# A nanobody against a bacterial DUF2384 domain-containing protein

The target is a bacterial protein containing a DUF2384 domain. The nanobody is modelled against a largely helical site where small hydrophobic side chains lie among polar and charged ones.

Target sequence: MAQSNVAEERSAERESAVLAQALCRAADILDVPDTVLARIIGVSPASISRLRTGAFKLSRKDKAFELGLLFIRMFRGLDAITGADDTSSRSWMRAENLALRGRPIDLAQSIVGLASLVSYVDARRARV

Starting nanobody: QVQLVESGGGMVQPGGSLRLSCAASGFTFRNYFMHWVRRAPGKGPEWVSTIGGNIAVTYYADSVKGRFTISRDNAKNTLYLQMNSLKPEDTALYYCAKDFFNIETVSLEIEYWGQGTQVTVSS

Folding the sequences together gives this model.
């Protein structure tokens, strides 16, 4: 068996729980339904339910982990732009954005769209 | 402004029980992991327990598993620690703490903590 480090296993467990909390927090603040969140990170709605109970864990090896980080980054950039105003952030997600050519909540459901959102909010955050 | 106010400490004999409370304000309580941390005399801070906000998870330090129970009441913005089977080594100043998510390291960092509440376990 390849050598296993207890500190590395504890770190991976911690990262999984931390990511799950941050991801679900962002979705709840933005009022993103579990079915939509599932499409954003490429898992089933049942997996989101199990993520919330701790029964499903994302690891750094999963593409869903990487997509979750992108969604959290998008949220953090948006939150900074709106001054942590949840109503404004929810509205922004649902309003047609001329520069992005779509509603952010729809765009987030594809890899290209989510990457575009991250780039957009990162650029706007840097200017404030 | 974030405020965390701990209460419920006191002096108890070994084997006794205490319930600590932490009143939180100034942030959307339900959206954060909340933590208990303790500092024993002459020692650095020791993490005790964590409870999820948006996910329903709890974690405990090995030294308190089976004896301590973390819980929260989101309607009252209050965090709790039920401490049973107390031992002299549980003597410490107990703090409740609010996290901050660091996306760069994928980690939670303690952002704020209160003044603490003293727990003393002695014969």
């Amino acid at each position: 068996m390849a050598q296993s480090n207890v500190a590395e296993e504890r770190s991976a467990e911690r990262e999984s729980a931390v990511l799950a909390q941050a991801l679900c927090r962002a979705a709840d603040i933005l009022d993103v339904p579990d079915t939509v969140l599932a499409r954003i990170i490429g898992v089933s709605p049942a997996s989101i339910s199990r993520l919330r109970t701790g029964a499903f864990k994302l690891s750094r090896k999963d593409k869903a982990f990487e997509l979750g980080l992108l969604f959290i980054r998008m949220f953090r950039g948006l939150d900074a732009i709106t001054g942590a105003d949840d109503t404004s952030s929810r509205s922004w997600m649902r309003a047609e954005n001329l520069a992005l050519r779509g509603r952010p909540i729809d765009l987030a459901q594809s890899i290209v769209g989510l990457a575009s959102l991250v780039s957009y909010v990162d650029a706007r955050r840097a200017r404030v | 402004q974030v405020q965390l106010v701990e209460s419920g400490g006191g002096m108890v004999q070994p084997g006794g029980s205490l319930r600590l409370s932490c009143a939180a304000s100034g942030f959307t309580f339900r959206n954060y992991f909340m933590h208990w941390v303790r500092r024993a005399p002459g020692k650095g801070p020791e993490w005790v327990s964590t409870i999820g906000g948006n996910i329903a998870v709890t974690y405990y330090a090995d030294s308190v598993k089976g004896r301590f129970t973390i819980s929260r009441d989101n309607a009252k913005n209050t965090l709790y620690l039920q401490m049973n089977s107390l031992k002299p080594e549980d003597t410490a100043l107990y703090y409740c703490a609010k996290d901050f998510f660091n996306i760069e390291t994928v980690s939670l960092e303690i952002e704020y903590w209160g003044q603490g509440t003293q727990v003393t376990v002695s014969s």

Residues are numbered sequentially along each chain, not by an antibody scheme. In the starting design, CDR1 and CDR2 gather around target Gln21 and Arg25, while CDR3 reaches target Glu15, Val18, Ala22 and Ile72. All structures and binding outcomes here are predictions, with no measured affinities behind them. Each mutant is compared with the parent, the best design up to that point.

## 1. V106L

The CDR3 replacement V106L is computed to be unfavorable. Val106 rests against target Glu15, whereas the longer leucine leaves the nanobody without a reliable placement, so its contacts cannot be read. The starting design remains the parent.

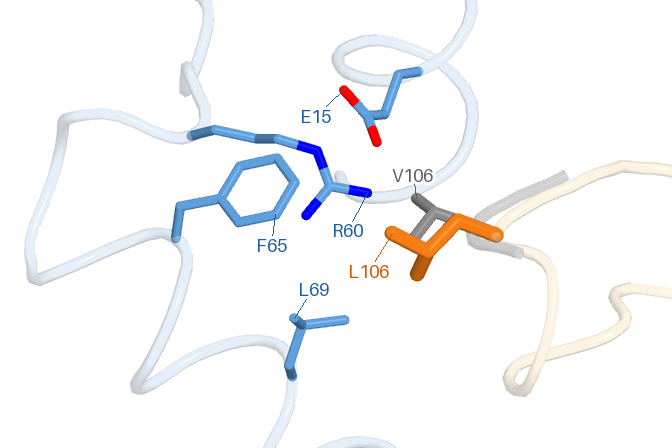
V106L is shown with the old side chain in gray, the new one in orange, and target Glu15, Arg60, Phe65 and Leu69 in blue. Throughout, dashed lines are the polar contacts of just the one model drawn; a bond that most other predictions lack is treated as absent in the text.

## 2. N31H, F100R and V106L

With N31H in CDR1 and F100R and V106L in CDR3, the nanobody is predicted to bind far more tightly. His31 lies against target Arg25 and Ile29, as asparagine does, keeping the backbone hydrogen bond to Gln21 but not that to Arg25. Neither residue at position 100 touches the target steadily. Leu106 retains target Glu15 and also reaches Phe65, a suitable hydrophobic partner.

Elsewhere, binder Glu104 gains a salt bridge to target Arg76, while binder Gly53, Phe101 and Ile103 lose contacts with target Gln21, Ile72 and Arg73, respectively. No single replacement can take the credit, and all three pass into the new parent.

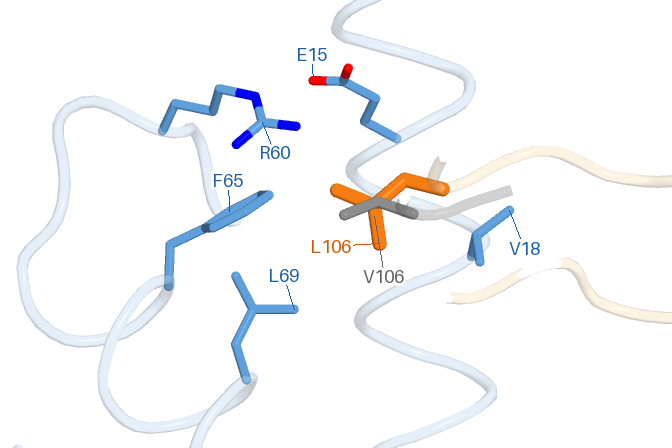
V106L is shown beside target Glu15, Val18, Arg60, Phe65 and Leu69.

## 3. I55E

Much weaker binding is predicted for I55E in CDR2. Ile55 nestles against target Ala20, Gln21, Cys24 and Arg52, and the mutant has no dependable bound arrangement. The likely cost is burying a carboxylate against a largely nonpolar patch, even with an arginine nearby.

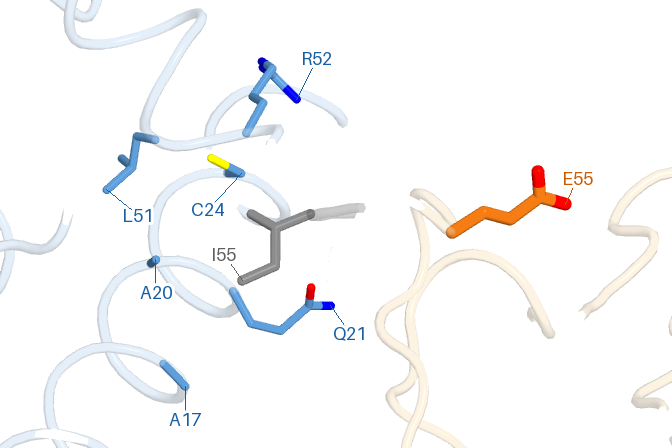
I55E, laid onto the parent's pose, is shown with target Ala20, Gln21, Cys24 and Arg52.

## 4. A56S

A56S, next along CDR2, is computed to be strongly unfavorable. Ala56 forms a main-chain hydrogen bond with the backbone of target Arg52. Serine could in principle do the same, yet the mutant's placement is uncertain, and the contacts do not explain why.

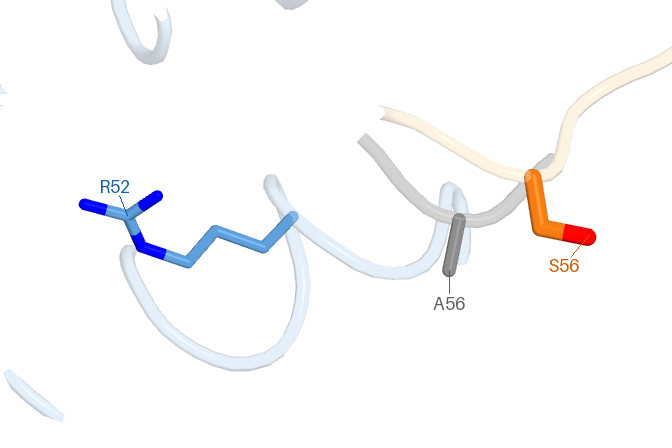
A56S is shown next to target Arg52.

## 5. L108P

The CDR3 mutant L108P is predicted to bind about as tightly as the parent. Leu108 touches target Val18, whereas proline meets Arg14, and the salt bridge from binder Glu104 to target Arg76 disappears. The new contact may offset the losses, but the parent keeps leucine.

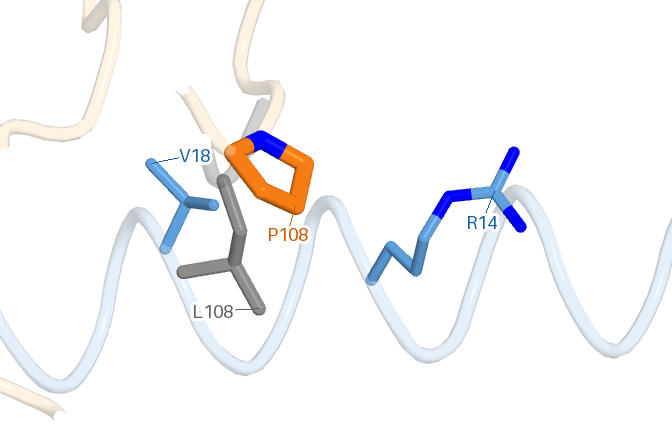
L108P is shown with target Arg14 and Val18.

## 6. H31S

In CDR1, H31S is computed to be highly unfavorable. His31 leans on target Arg25 and Ile29, and with serine no clear binding mode emerges. Serine is probably too short to cover that surface.

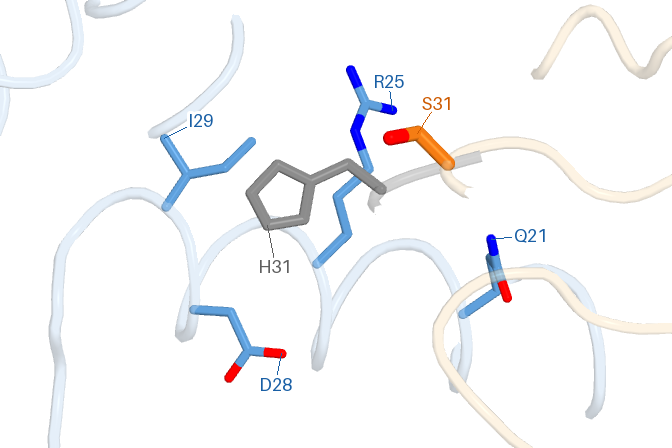
H31S is shown with target Gln21, Arg25, Asp28 and Ile29.

## 7. V57I

The CDR2 mutant V57I is predicted to bind far more weakly. Val57 only grazes target Thr53 and Gly54. Isoleucine makes no lasting contact, and the nanobody shifts on the target. The extra bulk may disturb how the loop sits, although such light contacts hardly account for so large a penalty.

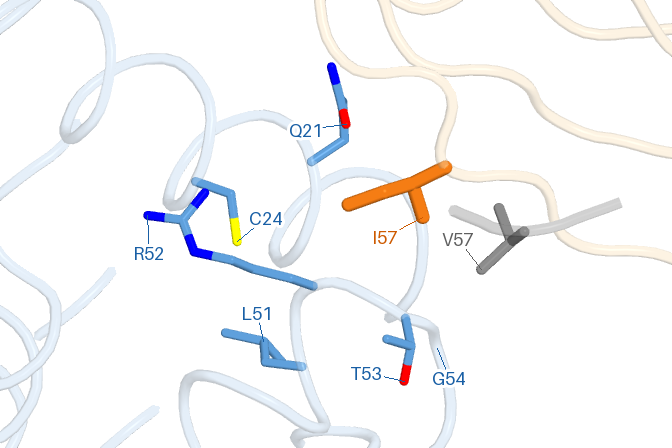
V57I is shown near target Leu51, Arg52, Thr53 and Gly54.

## 8. H31D

A large loss of affinity is predicted for H31D in CDR1. The contacts of His31 with target Gln21, Arg25 and Ile29 give way to a poorly defined complex. Aspartate might seem a good partner for Arg25, but it may cover Ile29 poorly and be repelled by target Asp28.

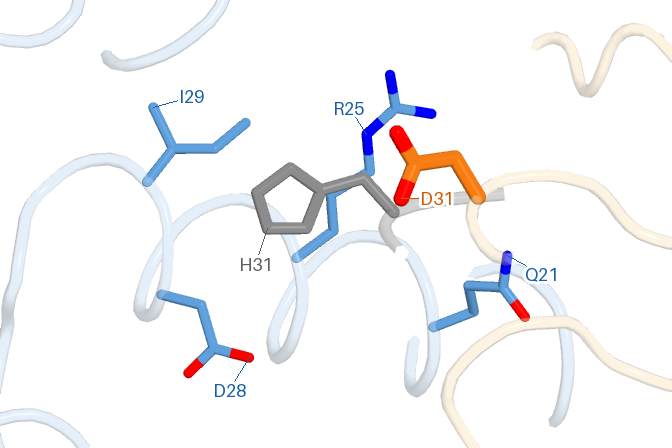
H31D is shown among target Gln21, Arg25, Asp28 and Ile29.

## 9. Y32W, I55T and L106N

Combining Y32W, I55T and L106N, one in each CDR, is computed to be strongly unfavorable. In the parent, Tyr32 brushes target Gln21 and Arg25, Ile55 covers the patch around Ala20 and Cys24, and Leu106 meets Glu15 and Phe65. The mutant cannot be placed reliably. Making two hydrophobic side chains polar is a plausible cause, but its effect cannot be separated from that of the larger tryptophan.

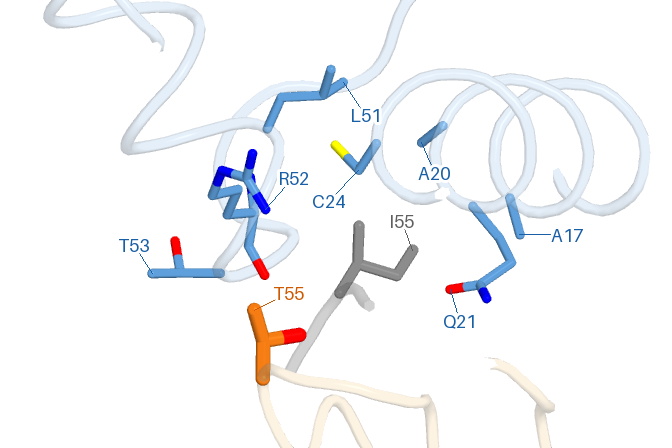
I55T, laid onto the parent's pose, is shown with target Ala20, Gln21, Cys24 and Arg52.

## 10. L108M

The CDR3 replacement L108M is computed to be favorable. Methionine contacts target Val18 just as leucine does. Elsewhere, binder Gly53 regains its backbone hydrogen bond to target Gln21, and binder Phe101 reaches target Arg25. The flexible, unbranched side chain may let the loops settle more closely. This mutant becomes the parent.

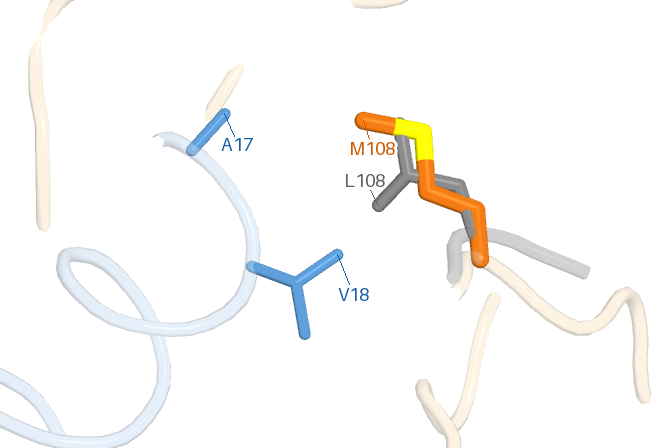
L108M is shown beside target Ala17 and Val18.

## 11. F33Y

With F33Y in CDR1, predicted binding is much weaker. Phe33 lies over target Ala17, Val18 and Gln21, while the tyrosine mutant has no trustworthy placement. The added hydroxyl probably lacks either room or a hydrogen-bonding partner on this mostly nonpolar surface.

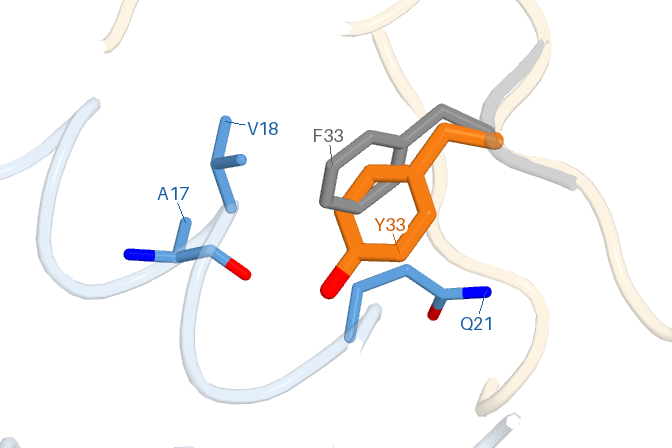
F33Y, laid onto the parent's pose, is shown with target Ala17, Val18 and Gln21.

## 12. F101I

The CDR3 mutant F101I is predicted to bind more tightly. Isoleucine keeps the contacts that phenylalanine makes with target Val18, Gln21 and Ala22, and gives up Arg25. A compact aliphatic group seems to fit this part of the helix better than a ring that reaches farther. Ile101 is carried into the new parent.

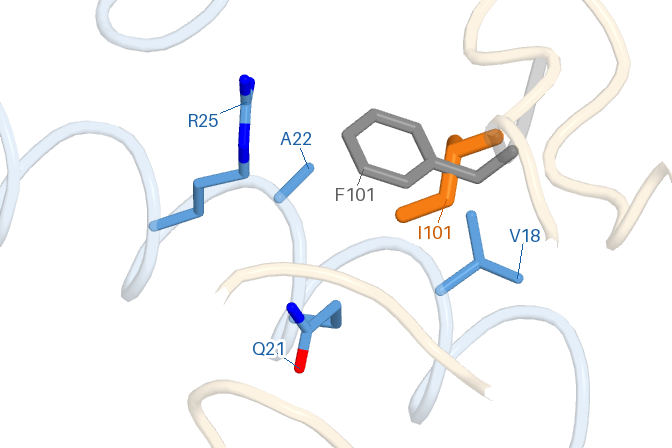
F101I is shown with target Val18, Gln21, Ala22 and Arg25.

## 13. L106V

Restoring the starting CDR3 residue through L106V is computed to be highly unfavorable. Valine still touches target Glu15 and Phe65 and even adds Val18, so the contacts do not explain the loss. Leucine is preferred here but disfavored in mutant 1, which suggests that its value depends on the other replacements present.

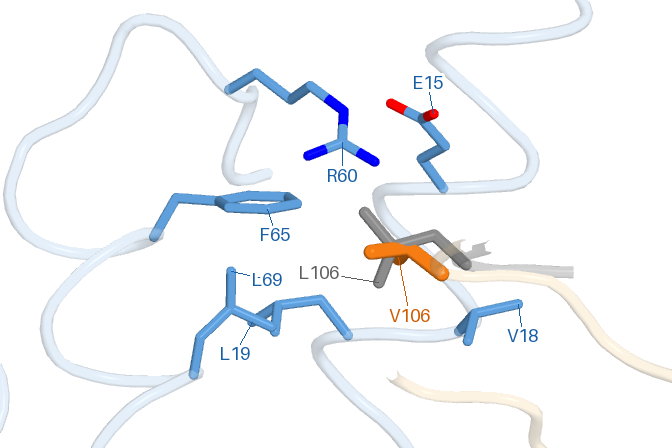
L106V is shown with target Glu15, Val18, Leu19 and Phe65.

## 14. L106R

At the same position, L106R is predicted to weaken binding greatly. Leucine spans target Glu15 and Phe65, whereas arginine leaves the complex ill defined. Any attraction to Glu15 apparently fails to repay the loss of nonpolar packing, and nearby target Arg60 may oppose another positive charge.

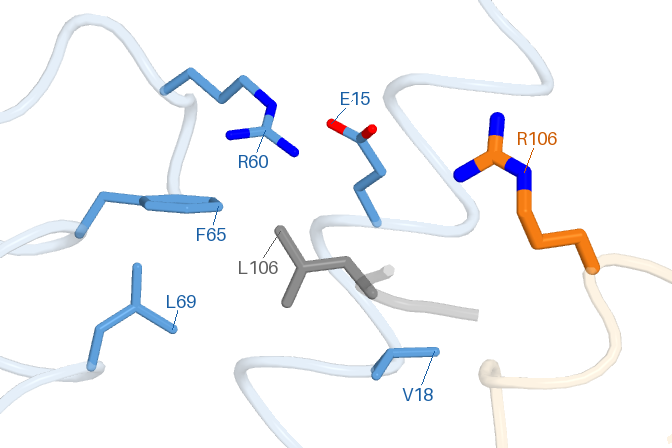
L106R, laid onto the parent's pose, is shown with target Glu15, Arg60 and Phe65.

## 15. F33L

F33L in CDR1 is computed to be roughly neutral. Leucine retains target Gln21 but loses the ring's contacts with Ala17 and Val18. Taken with F33Y, this suggests that the position tolerates a smaller hydrophobe more readily than a longer side chain with a polar tip. The parent keeps Phe33.

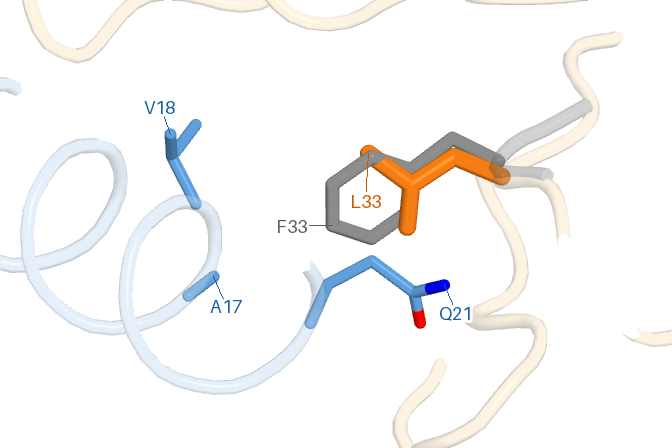
F33L is shown beside target Ala17, Val18 and Gln21.

## 16. N54S

The CDR2 mutant N54S is predicted to bind more weakly. Serine preserves the backbone hydrogen bond to target Gln21 and the contacts with Cys24 and Arg25. It loses asparagine's side-chain hydrogen bonds to Gln21 and Asp28, along with its packing against Gln21. The short hydroxyl presumably cannot bridge these partners as the amide does.

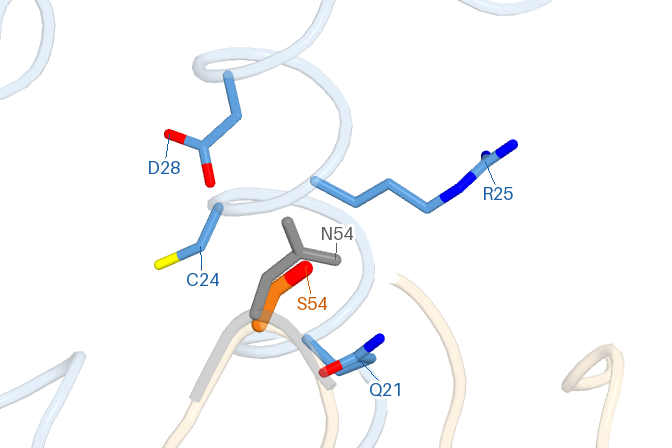
N54S is shown with target Gln21, Cys24, Arg25 and Asp28.

## 17. F33V, I55L and S107N

Together, F33V in CDR1, I55L in CDR2 and S107N in CDR3 are computed to be strongly unfavorable. The parent's Phe33 and Ile55 both meet target Ala17 and Gln21, while Ser107 only skims Val18. No convincing complex emerges for the mutant. Reshaping neighboring hydrophobes may spoil their joint fit, but no one replacement can be blamed.

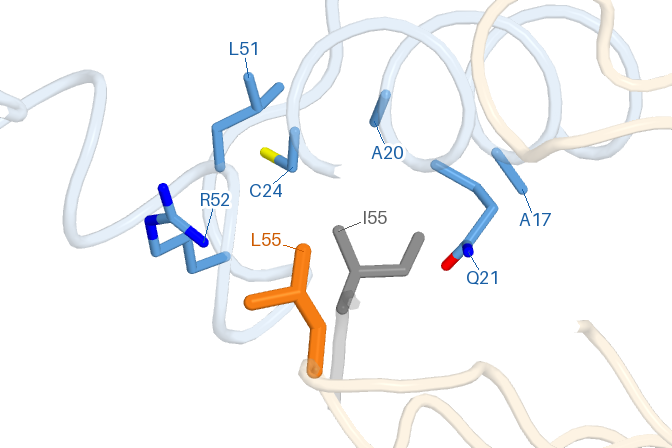
I55L, laid onto the parent's pose, is shown with target Ala17, Ala20, Gln21, Cys24 and Arg52.

## 18. H31D, I55H and M108L

A mutant carrying H31D, I55H and M108L, one in each CDR, is predicted to bind far more weakly. In the parent, His31 contacts target Arg25 and Ile29, Ile55 the patch around Ala20 and Cys24, and Met108 target Val18. The mutant's own contacts are uncertain. Asp31 and Leu108 each fare worse in single comparisons, and a polar ring at position 55 may add to the cost.

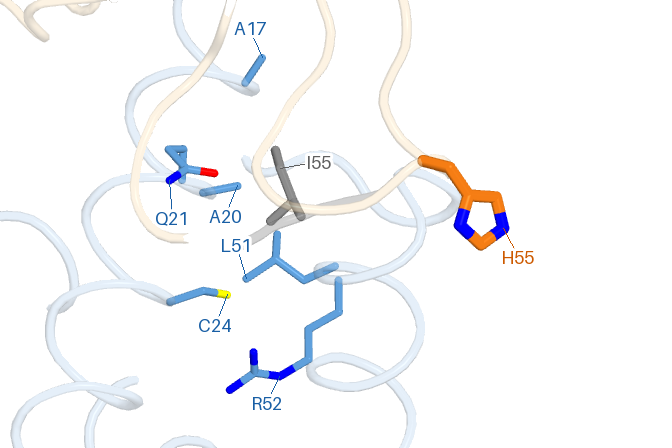
I55H, laid onto the parent's pose, is shown with target Ala17, Ala20, Gln21, Cys24 and Arg52.

## The resulting design and the target's preferences

The best design is mutant 12, which carries N31H, F100R, F101I, V106L and L108M. It is predicted to bind far more tightly than the starting nanobody, and its interface is modelled with confidence.

Final nanobody: QVQLVESGGGMVQPGGSLRLSCAASGFTFRHYFMHWVRRAPGKGPEWVSTIGGNIAVTYYADSVKGRFTISRDNAKNTLYLQMNSLKPEDTALYYCAKDRINIETLSMEIEYWGQGTQVTVSS

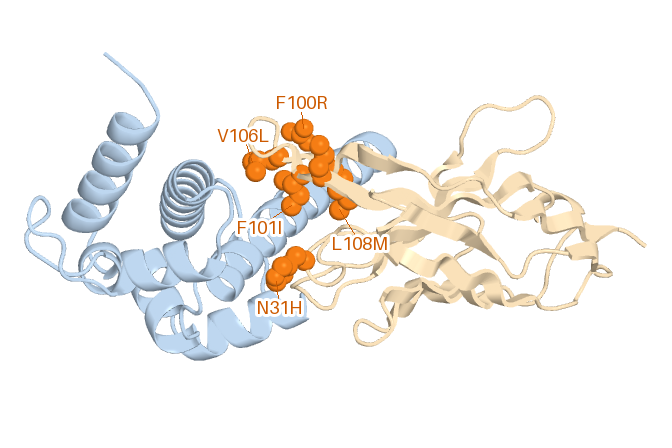
The whole final complex is shown with the target in pale blue, the nanobody in pale orange, and side chains that differ from the start as orange spheres.

The predictions favor a binder that surrounds target Gln21 with hydrogen bonds and covers the adjacent helical surface with nonpolar side chains. Binder residues 31, 53, 54 and 55 make backbone hydrogen bonds to Gln21. Histidine suits position 31, over target Arg25 and Ile29, and asparagine suits position 54, where its amide links Gln21 and Asp28. Binder Asp62 and Glu104 add modelled salt bridges to target Arg10 and Arg76, though neither is tested by replacement.

For nonpolar packing, the preferred binder residues are Ile55 against target Ala20 and Cys24, Ile101 and Met108 around target Val18, and phenylalanine or leucine at position 33. Leu106 against target Glu15 and Phe65 is favored in the final background, though not in the starting one.

The predictions argue against glutamate at binder position 55, arginine at 106, serine or aspartate at 31, and serine at 54. Even the small additions of F33Y, A56S and V57I carry large computed penalties, so extra bulk at these positions is best avoided.